# Antibody recognition of a YgiT-type zinc finger

The target is a YgiT-type zinc finger domain-containing protein from Eubacteriales, possibly just one domain of it. The site combines a loop near the N-terminus with a later strand and its flanking helices, and the binder is an antibody Fv.

Target sequence: MKIIKCLFCSKPTTLHNINVQKKIKGKVITLTGAPVYYCQPCNETFQAKETQEVFRYISDRGLDEKLILFNYDDMSKKLY

Starting design: VH: EVQLVESGGGLVQPGGSLRLSCAASGFTISSYVMSWVRQAPGKGLEWVSLILAATGRTYYADSVKGRFTISRDNSKNTLYLQMNSLRAEDTAVYYCARLDKEGTTVFFLVWGQGTLVTVSS VL: DIQMTQSPSSLSASVGDRVTITCQASQDIDKHLNWYQQKPGKAPKLLIYDATTLETGVPSRFSGSGSGTDFTFTISSLQPEDIATYYCQQLRNGRLTFGQGTKVEIK

Modelled complex:
Amino acid sequence: MKIIKCLFCSKPTTLHNINVQKKIKGKVITLTGAPVYYCQPCNETFQAKETQEVFRYISDRGLDEKLILFNYDDMSKKLY
Amino acid sequence: EVQLVESGGGLVQPGGSLRLSCAASGFTISSYVMSWVRQAPGKGLEWVSLILAATGRTYYADSVKGRFTISRDNSKNTLYLQMNSLRAEDTAVYYCARLDKEGTTVFFLVWGQGTLVTVSS
Amino acid sequence: DIQMTQSPSSLSASVGDRVTITCQASQDIDKHLNWYQQKPGKAPKLLIYDATTLETGVPSRFSGSGSGTDFTFTISSLQPEDIATYYCQQLRNGRLTFGQGTKVEIK
């Protein structure tokens, strides 16, 4: 597992799978179980690259026009 | 519409004090890392300070540490920069900026128009 | 502190020319480098983040490459509206630094 450091404090982050929201075309889209890196000292989260790729896939394919709730594992299977 | 509007710039003597304000609209200031960036006339960009969203932890450039204080008032959705012990080299346009996150990186996405601070006798 | 050195400090080129700007970090910054455009009298505008990723709405003639300490910004075909000063920027350990800037003019 690759260690991702916080950009603000440079301490190691921990990987969590949480619900992540992103506004796409004025709508709030929820992605459940998405990987994020958490910095406890700063209480800041950074989305994993894979989370960004899934949101990009949702937007590029227009899936956000039909649904507002997606599961990360379901979507990531379509990417890989 | 997302917008940042700075105010409070002006002429001040060396050793003086000035407080800059940055009113935010279209978003909640406490949900983002906020920053001040300055630019001396005819010069490049220089980062001044930032304040973290959740913790309110602050960071400062060495050139202003101990003299400047970044703060926010969440009830007014406003960012502040208190500048004390001003020097001629603090003369600059001061920008308020919002840092956005994309993946594991951050960048300045939203900027205000800037406010000019002139420190001169 | 990490210093960012841009080259050149200024350049003049014709419309349609390929323009290349470099940025060198004093320490390894991985891909944590952003590029901004600033036109006279305006606030900076983000063009590229994470060394290579174009921000939404940025024309495809802009590109970035590099990692570690050596980074390149390219305008594939210079346009009149690209007259501006360009800055690289890094953030590490809560501290930000900008390059000195590169002023791009039309010959």

Numbering is sequential along each chain. Antibody residues are labelled heavy or light, and unlabelled residues are the target's. However plausible they seem, all structures and binding effects here are computed, not measured.

## CDR-H3 and the Leu7–Phe8 loop

Trial 1 applies heavy Gly103Val/Val106Gly and light Leu91Thr to the starting design. The glycine's backbone hydrogen-bonds to Gln47 and Gln52, the valine rests on Leu7, and the leucine covers Leu7 and Phe8. The set appears detrimental to predicted binding. Heavy Val103 leans on Gln52 without those bonds, while heavy Gly106 and light Thr91 only graze Leu7. Thinner hydrophobic cover is a likely cost.

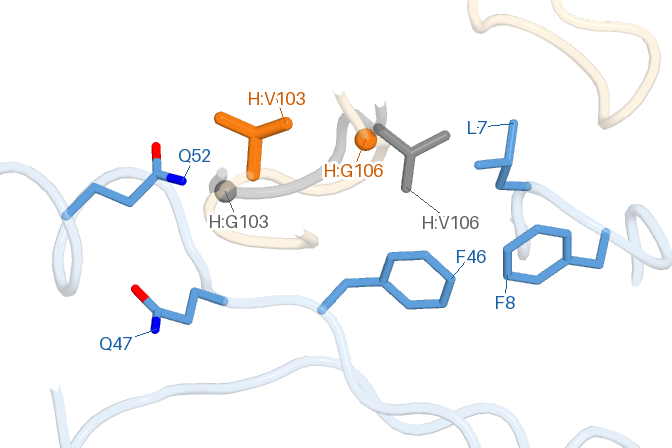
Heavy Gly103Val/Val106Gly near Leu7, Phe8, Gln47 and Gln52, with old side chains gray, new ones orange and target residues blue. Here and below, any dashes link polar atoms that lie close in one sampled model; the description keeps to bonds found in a majority of the models.

Trial 2 combines heavy Ala54Tyr/Arg57Gly with light Gly94Lys. The alanine touches Asn43, the arginine brushes Cys9 and Cys42, and the glycine bonds backbone to backbone with Leu7 and Phe8. The computed binding verdict is strongly unfavorable. No reliable complex emerges, so the cause is uncertain, though a lysine may crowd that close backbone pairing.

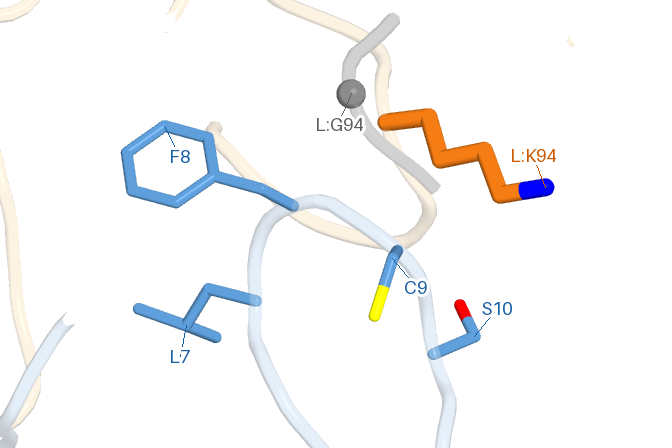
Light Gly94Lys beside target residues Leu7 to Ser10.

Trial 3, heavy Gly103Glu with light Asn93Thr, revisits the glycine bonded to Gln47 and Gln52 and replaces an asparagine bonded to Ser10 and the Leu7 backbone. Predicted affinity worsens. The glutamate gains a salt bridge to Lys2 and contacts with Ile4, Tyr37 and Lys49, but sits near the like-charged Glu50. The threonine loses Ser10, and heavy Thr104 and Val106 lose their packing. The gains apparently cannot repay the disruption.

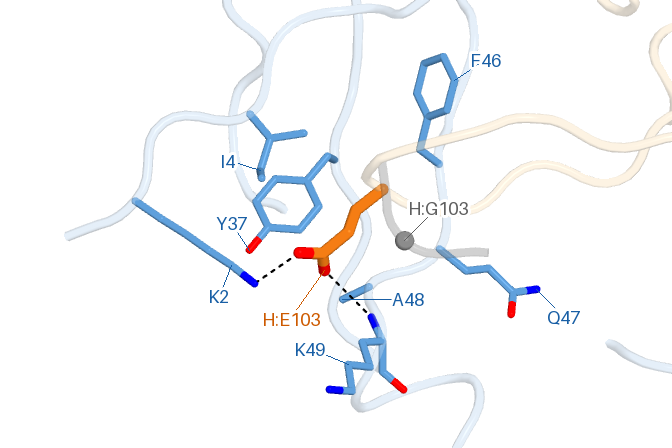
Heavy Gly103Glu near Lys2, Ile4, Tyr37 and Lys49, with the old binder laid onto the new pose.

Trial 4 is heavy Val33Ile/Leu52Pro/Lys101Glu. The valine and leucine flank Phe8, and the leucine also meets Cys42. The lysine forms a salt bridge with Glu44, bonds to the Thr45 backbone and lies against Phe46. These mutations appear severely detrimental to predicted binding. The complex cannot be placed with confidence. An acid facing Glu44 is one suspect, and a proline distorting CDR-H2 is another.

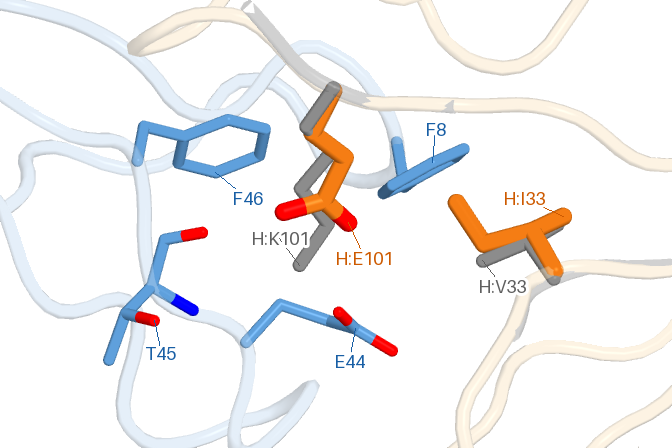
Heavy Lys101Glu/Val33Ile near Phe8, Glu44 and Phe46, with the variant laid onto the earlier design's pose.

Trial 5, heavy Glu102His/Gly103Phe, replaces a glutamate that pairs with Lys22 and bonds to Gln52, along with the backbone-bonded glycine beside it. The modelled verdict is unfavorable. The histidine merely skims Gln52, and the phenylalanine lies against Ala48, Lys49 and Gln52. Added nonpolar contact seems a poor exchange for the salt bridge and hydrogen bonds.

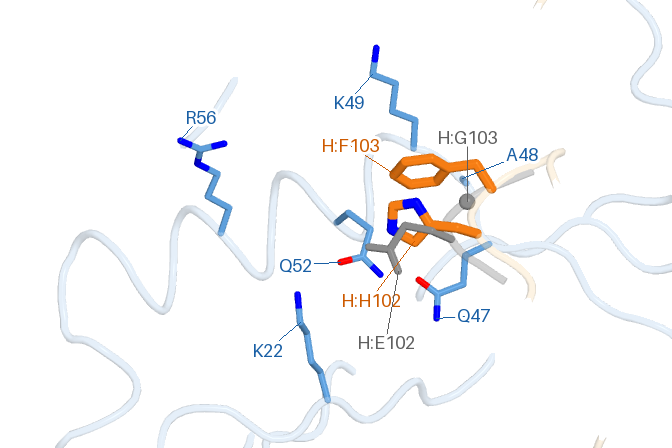
Heavy Gly103Phe/Glu102His near Lys22, Ala48, Lys49 and Gln52.

## The strand and the interface rim

Trial 6 joins heavy Ala53Pro/Leu109Asp to light Glu55His. Only the alanine has a lasting target contact, a backbone hydrogen bond to Glu44. Predicted affinity improves, and this becomes the running best. The proline rests against Glu44 without the bond, and the other two positions stay clear of the target. The contacts do not explain the gain, although proline might stiffen CDR-H2 in a useful shape.

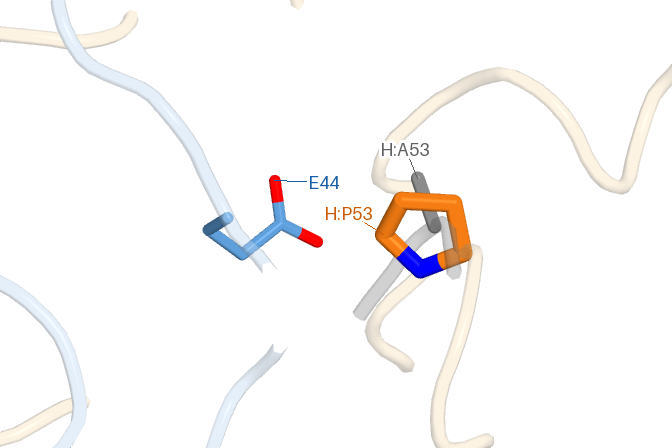
Heavy Ala53Pro beside Glu44.

Trial 7 is heavy Ala54Ser/Thr104Gln. The alanine touches Asn43, and the threonine now lightly contacts Ile4, Leu7, Phe46 and Gln47. The pair appears beneficial to predicted binding and is carried forward. Serine keeps the Asn43 contact and adds a hydrogen bond, while glutamine extends loosely to Tyr37, Ala48 and Lys49. Heavy Gly103 loses its Gln47 bond. A small hydroxyl plausibly suits the amide of Asn43, but either mutation could be responsible.

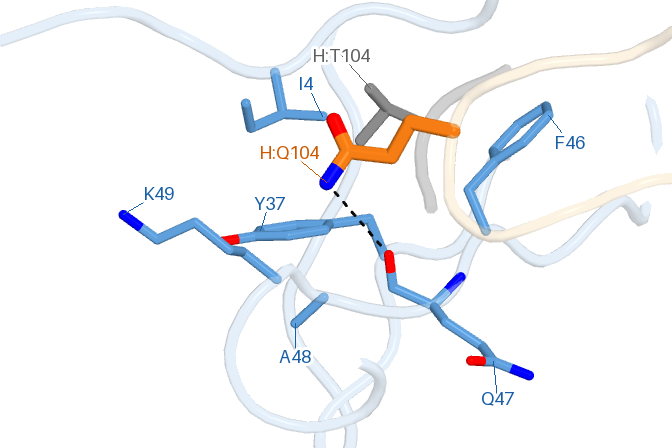
Heavy Thr104Gln near Ile4, Tyr37 and target residues Phe46 to Lys49.

Trial 8 makes heavy Phe108Pro and light Lys31Thr/Thr53Tyr, at positions with no consistent hold on the target. The computed verdict is favorable, and all three mutations enter the running best. Light Tyr53 lies against Arg56 and hydrogen-bonds to it, light Thr31 grazes Lys49, and the proline stays away. Heavy Val106 also gains Phe8, and the heavy Glu102 backbone bonds to Gln52. Tyrosine probably helps by offering arginine both a flat ring and a hydroxyl.

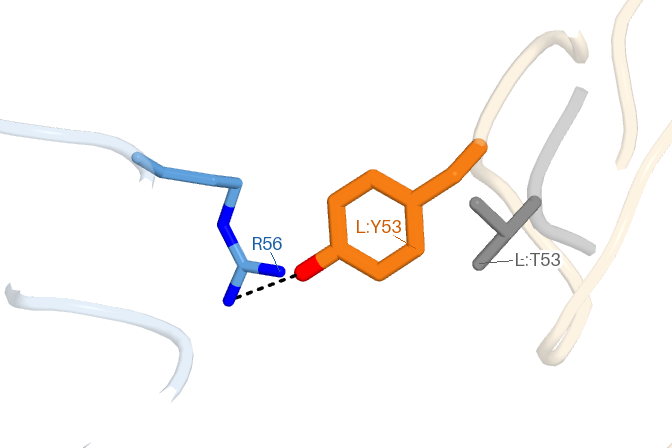
Light Thr53Tyr beside Arg56.

## CDR-H2 and CDR-L3

Trial 9, heavy Pro53Leu/Arg57Gly, replaces the proline against Glu44 and an arginine that skims Cys9, Pro41 and Cys42. Modelled affinity falls. The leucine hardly reaches Glu44, and the glycine leaves the target. Heavy Ser54 and Thr55 lose their packing against Asn43 and Cys42, suggesting that the whole loop sits less snugly.

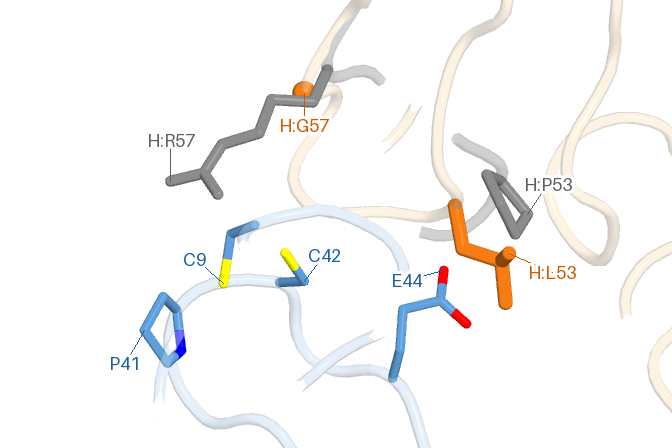
Heavy Arg57Gly/Pro53Leu near Cys9, Pro41, Cys42 and Glu44.

Trial 10 pairs heavy Pro53Val, at the Glu44 contact, with light Gly94Met, at the backbone pairing with Leu7 and Phe8. The pair appears highly detrimental to predicted binding. As when light position 94 held lysine, no dependable pose is found. That position may have no room for a long side chain, though neither mutation there is tested alone.

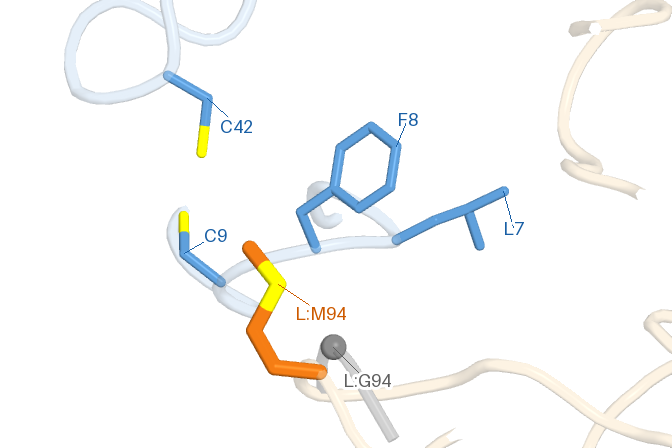
Light Gly94Met near Leu7, Phe8, Cys9 and Cys42.

Trial 11 is heavy Leu52Glu/Pro53His with light Leu91Ile. The heavy leucine spans Phe8 and Cys42, the proline meets Glu44, and the light leucine covers Leu7 and Phe8. The predicted verdict is unfavorable. Histidine bonds to Glu44, but glutamate keeps only Phe8 and isoleucine only Leu7. Heavy Ser54 loses Asn43, and heavy Tyr59 loses its bond to the Phe8 backbone. Despite some gains elsewhere, a charge and an altered shape probably fit the Phe8 ring less well.

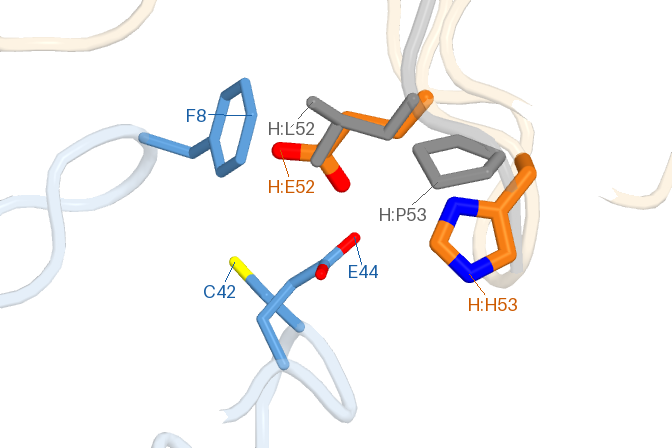
Heavy Leu52Glu/Pro53His near Phe8, Cys42 and Glu44.

Trial 12 combines heavy Ser54Arg with light Tyr53Leu/Asn93Asp. The serine bonds to Asn43, the tyrosine to Arg56, and the asparagine to Leu7 and Ser10. Computed affinity worsens. Aspartate preserves the asparagine's bonds, whereas arginine and leucine touch their partners without hydrogen-bonding. Those missing polar links are the likelier cost.

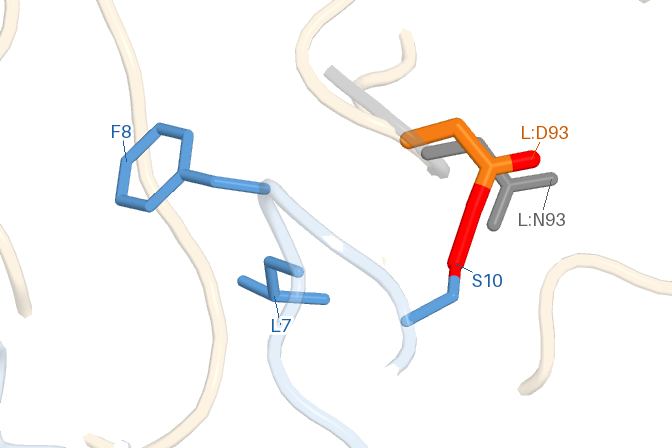
Light Asn93Asp beside Leu7, Phe8 and Ser10.

Trial 13 makes heavy Pro53Leu/Gly103Thr and light Leu91Ala. The proline contacts Glu44, the glycine now only brushes Phe46, Gln47 and Gln52, and the leucine covers Leu7 and Phe8. The set appears sharply detrimental to predicted binding. Heavy Leu53 makes a backbone bond to Glu44 and heavy Thr103 meets Gln52, but light Ala91 scarcely reaches Leu7. Hydrogen bonds to Phe8, Ser10 and Arg56 disappear, perhaps because an underfilled hydrophobic patch lets the target shift.

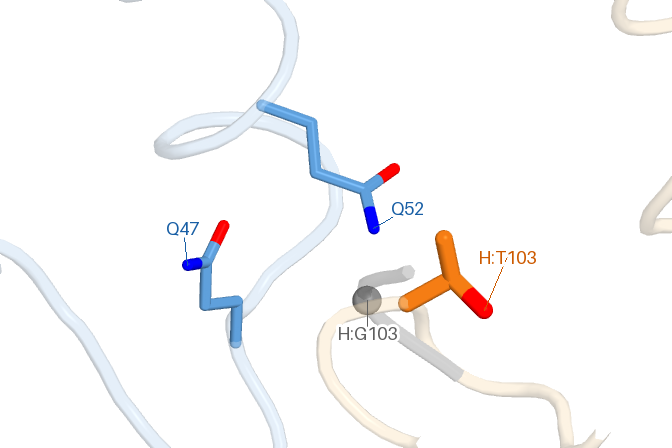
Heavy Gly103Thr near Gln47 and Gln52.

Trial 14, light Leu91Val/Asn93His, changes the leucine over Leu7 and Phe8 and the asparagine bonded to Leu7 and Ser10. The modelled verdict is unfavorable. Histidine retains those bonds, but valine only grazes Leu7, and light Tyr53 loses its bond to Arg56. Like threonine, isoleucine and alanine, valine fails to hold Phe8, which suggests that leucine's reach and shape both matter.

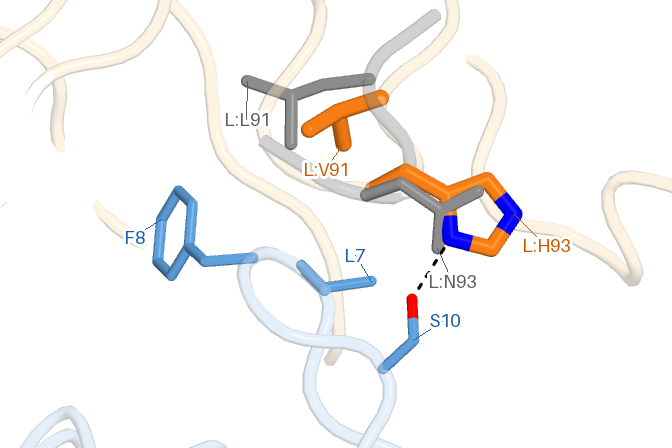
Light Asn93His/Leu91Val beside Leu7, Phe8 and Ser10.

## Around Gln47, Arg56 and Cys42

Trial 15 is heavy Gln104Thr with light Leu33Val/Tyr53Ser. In the running best, the glutamine bonds to the Gln47 backbone, the tyrosine holds Arg56, and the leucine has no regular target contact. Predicted affinity declines. Threonine makes only glancing contacts, serine loses Arg56, and valine remains out of contact. The shorter polar side chains apparently cannot span the gaps.

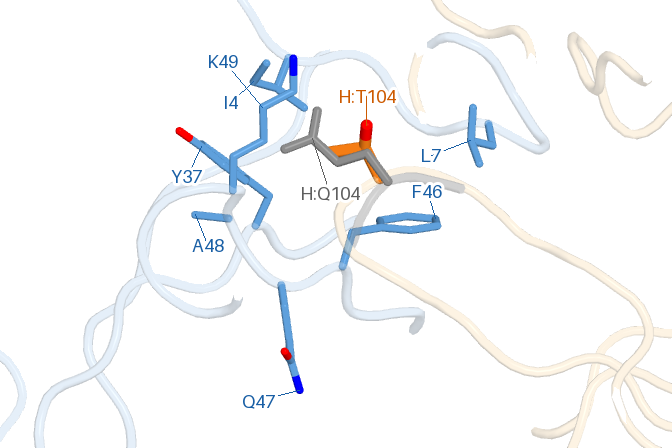
Heavy Gln104Thr near Ile4, Leu7, Phe46 and Gln47.

Trial 16 is heavy Thr55Gly/Arg57Met/Lys101His. The threonine rests on Cys42, the arginine skims Cys9, Pro41 and Cys42, and the lysine engages Glu44, Thr45 and Phe46. The mutations appear very detrimental to predicted binding. Methionine takes up the Cys42 contact that glycine abandons. Histidine keeps Thr45 and Phe46 but forms no salt bridge. Together with the earlier glutamate variant, this suggests that Glu44 needs a positive partner.

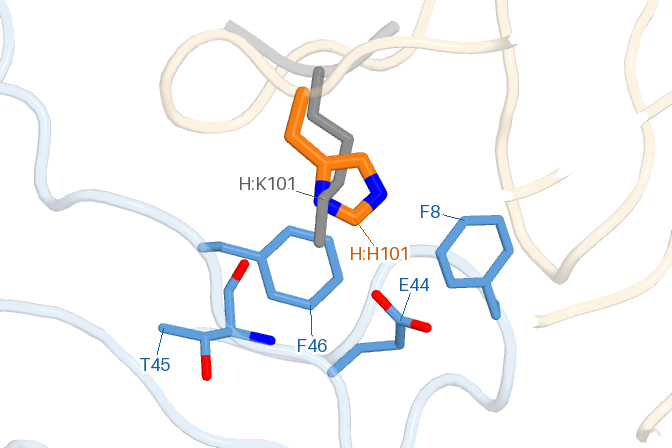
Heavy Lys101His near Phe8, Glu44, Thr45 and Phe46.

Trial 17 pairs heavy Arg57Pro with light Thr31Val. Both original residues make only light contacts, the arginine with Cys9, Pro41 and Cys42, and the threonine with Lys49. The computed verdict is strongly unfavorable. Neither replacement holds the target, heavy Ser54 loses Asn43, and heavy Thr55 loses Cys42. Proline may distort CDR-H2, and the arginine may matter more than its slight contacts imply, since every variant lacking it fares worse.

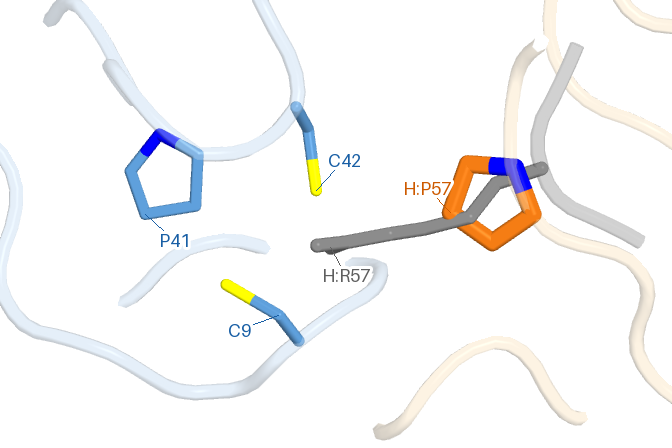
Heavy Arg57Pro near Cys9, Pro41 and Cys42.

## The whole interface

The best design overall comes from trial 8 and carries heavy Ala53Pro/Ala54Ser/Thr104Gln/Phe108Pro/Leu109Asp and light Lys31Thr/Thr53Tyr/Glu55His. It is predicted to bind far better than the starting design, with moderate confidence in the modelled interface.

Final design: VH: EVQLVESGGGLVQPGGSLRLSCAASGFTISSYVMSWVRQAPGKGLEWVSLILPSTGRTYYADSVKGRFTISRDNSKNTLYLQMNSLRAEDTAVYYCARLDKEGQTVFPDVWGQGTLVTVSS VL: DIQMTQSPSSLSASVGDRVTITCQASQDIDTHLNWYQQKPGKAPKLLIYDATYLHTGVPSRFSGSGSGTDFTFTISSLQPEDIATYYCQQLRNGRLTFGQGTKVEIK

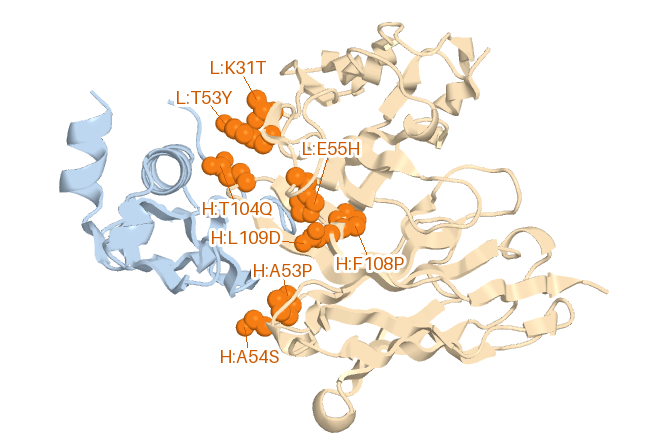
The final complex, with the target pale blue, the binder pale orange and side chains that differ from the start as orange spheres.

Because mutations come in groups, individual preferences remain inferences. The predictions favor close hydrophobic cover for Leu7 and Phe8, supplied by light Leu91 and heavy Val33, Leu52, Tyr59 and Val106. Light Gly94 pairs with that loop's backbone, while light position 93 reaches Ser10 as asparagine, aspartate or histidine.

Around this core, they favor complementary charges: heavy Lys101 for Glu44, heavy Glu102 for Lys22, and light Asp30, which pairs with Lys49 in the final model. Hydrogen-bonding side chains of suitable length complete the rim, with heavy Ser54 at Asn43, heavy Gln104 at Gln47 and light Tyr53 at Arg56. Heavy Pro53, Thr55 and Arg57 appear to keep CDR-H2 seated near Cys42 and Glu44.

The predictions disfavor larger residues at light Gly94 or heavy Gly103, shorter or beta-branched ones at light Leu91, loss of the positive charge facing Glu44, and replacement of heavy Pro53 or Arg57.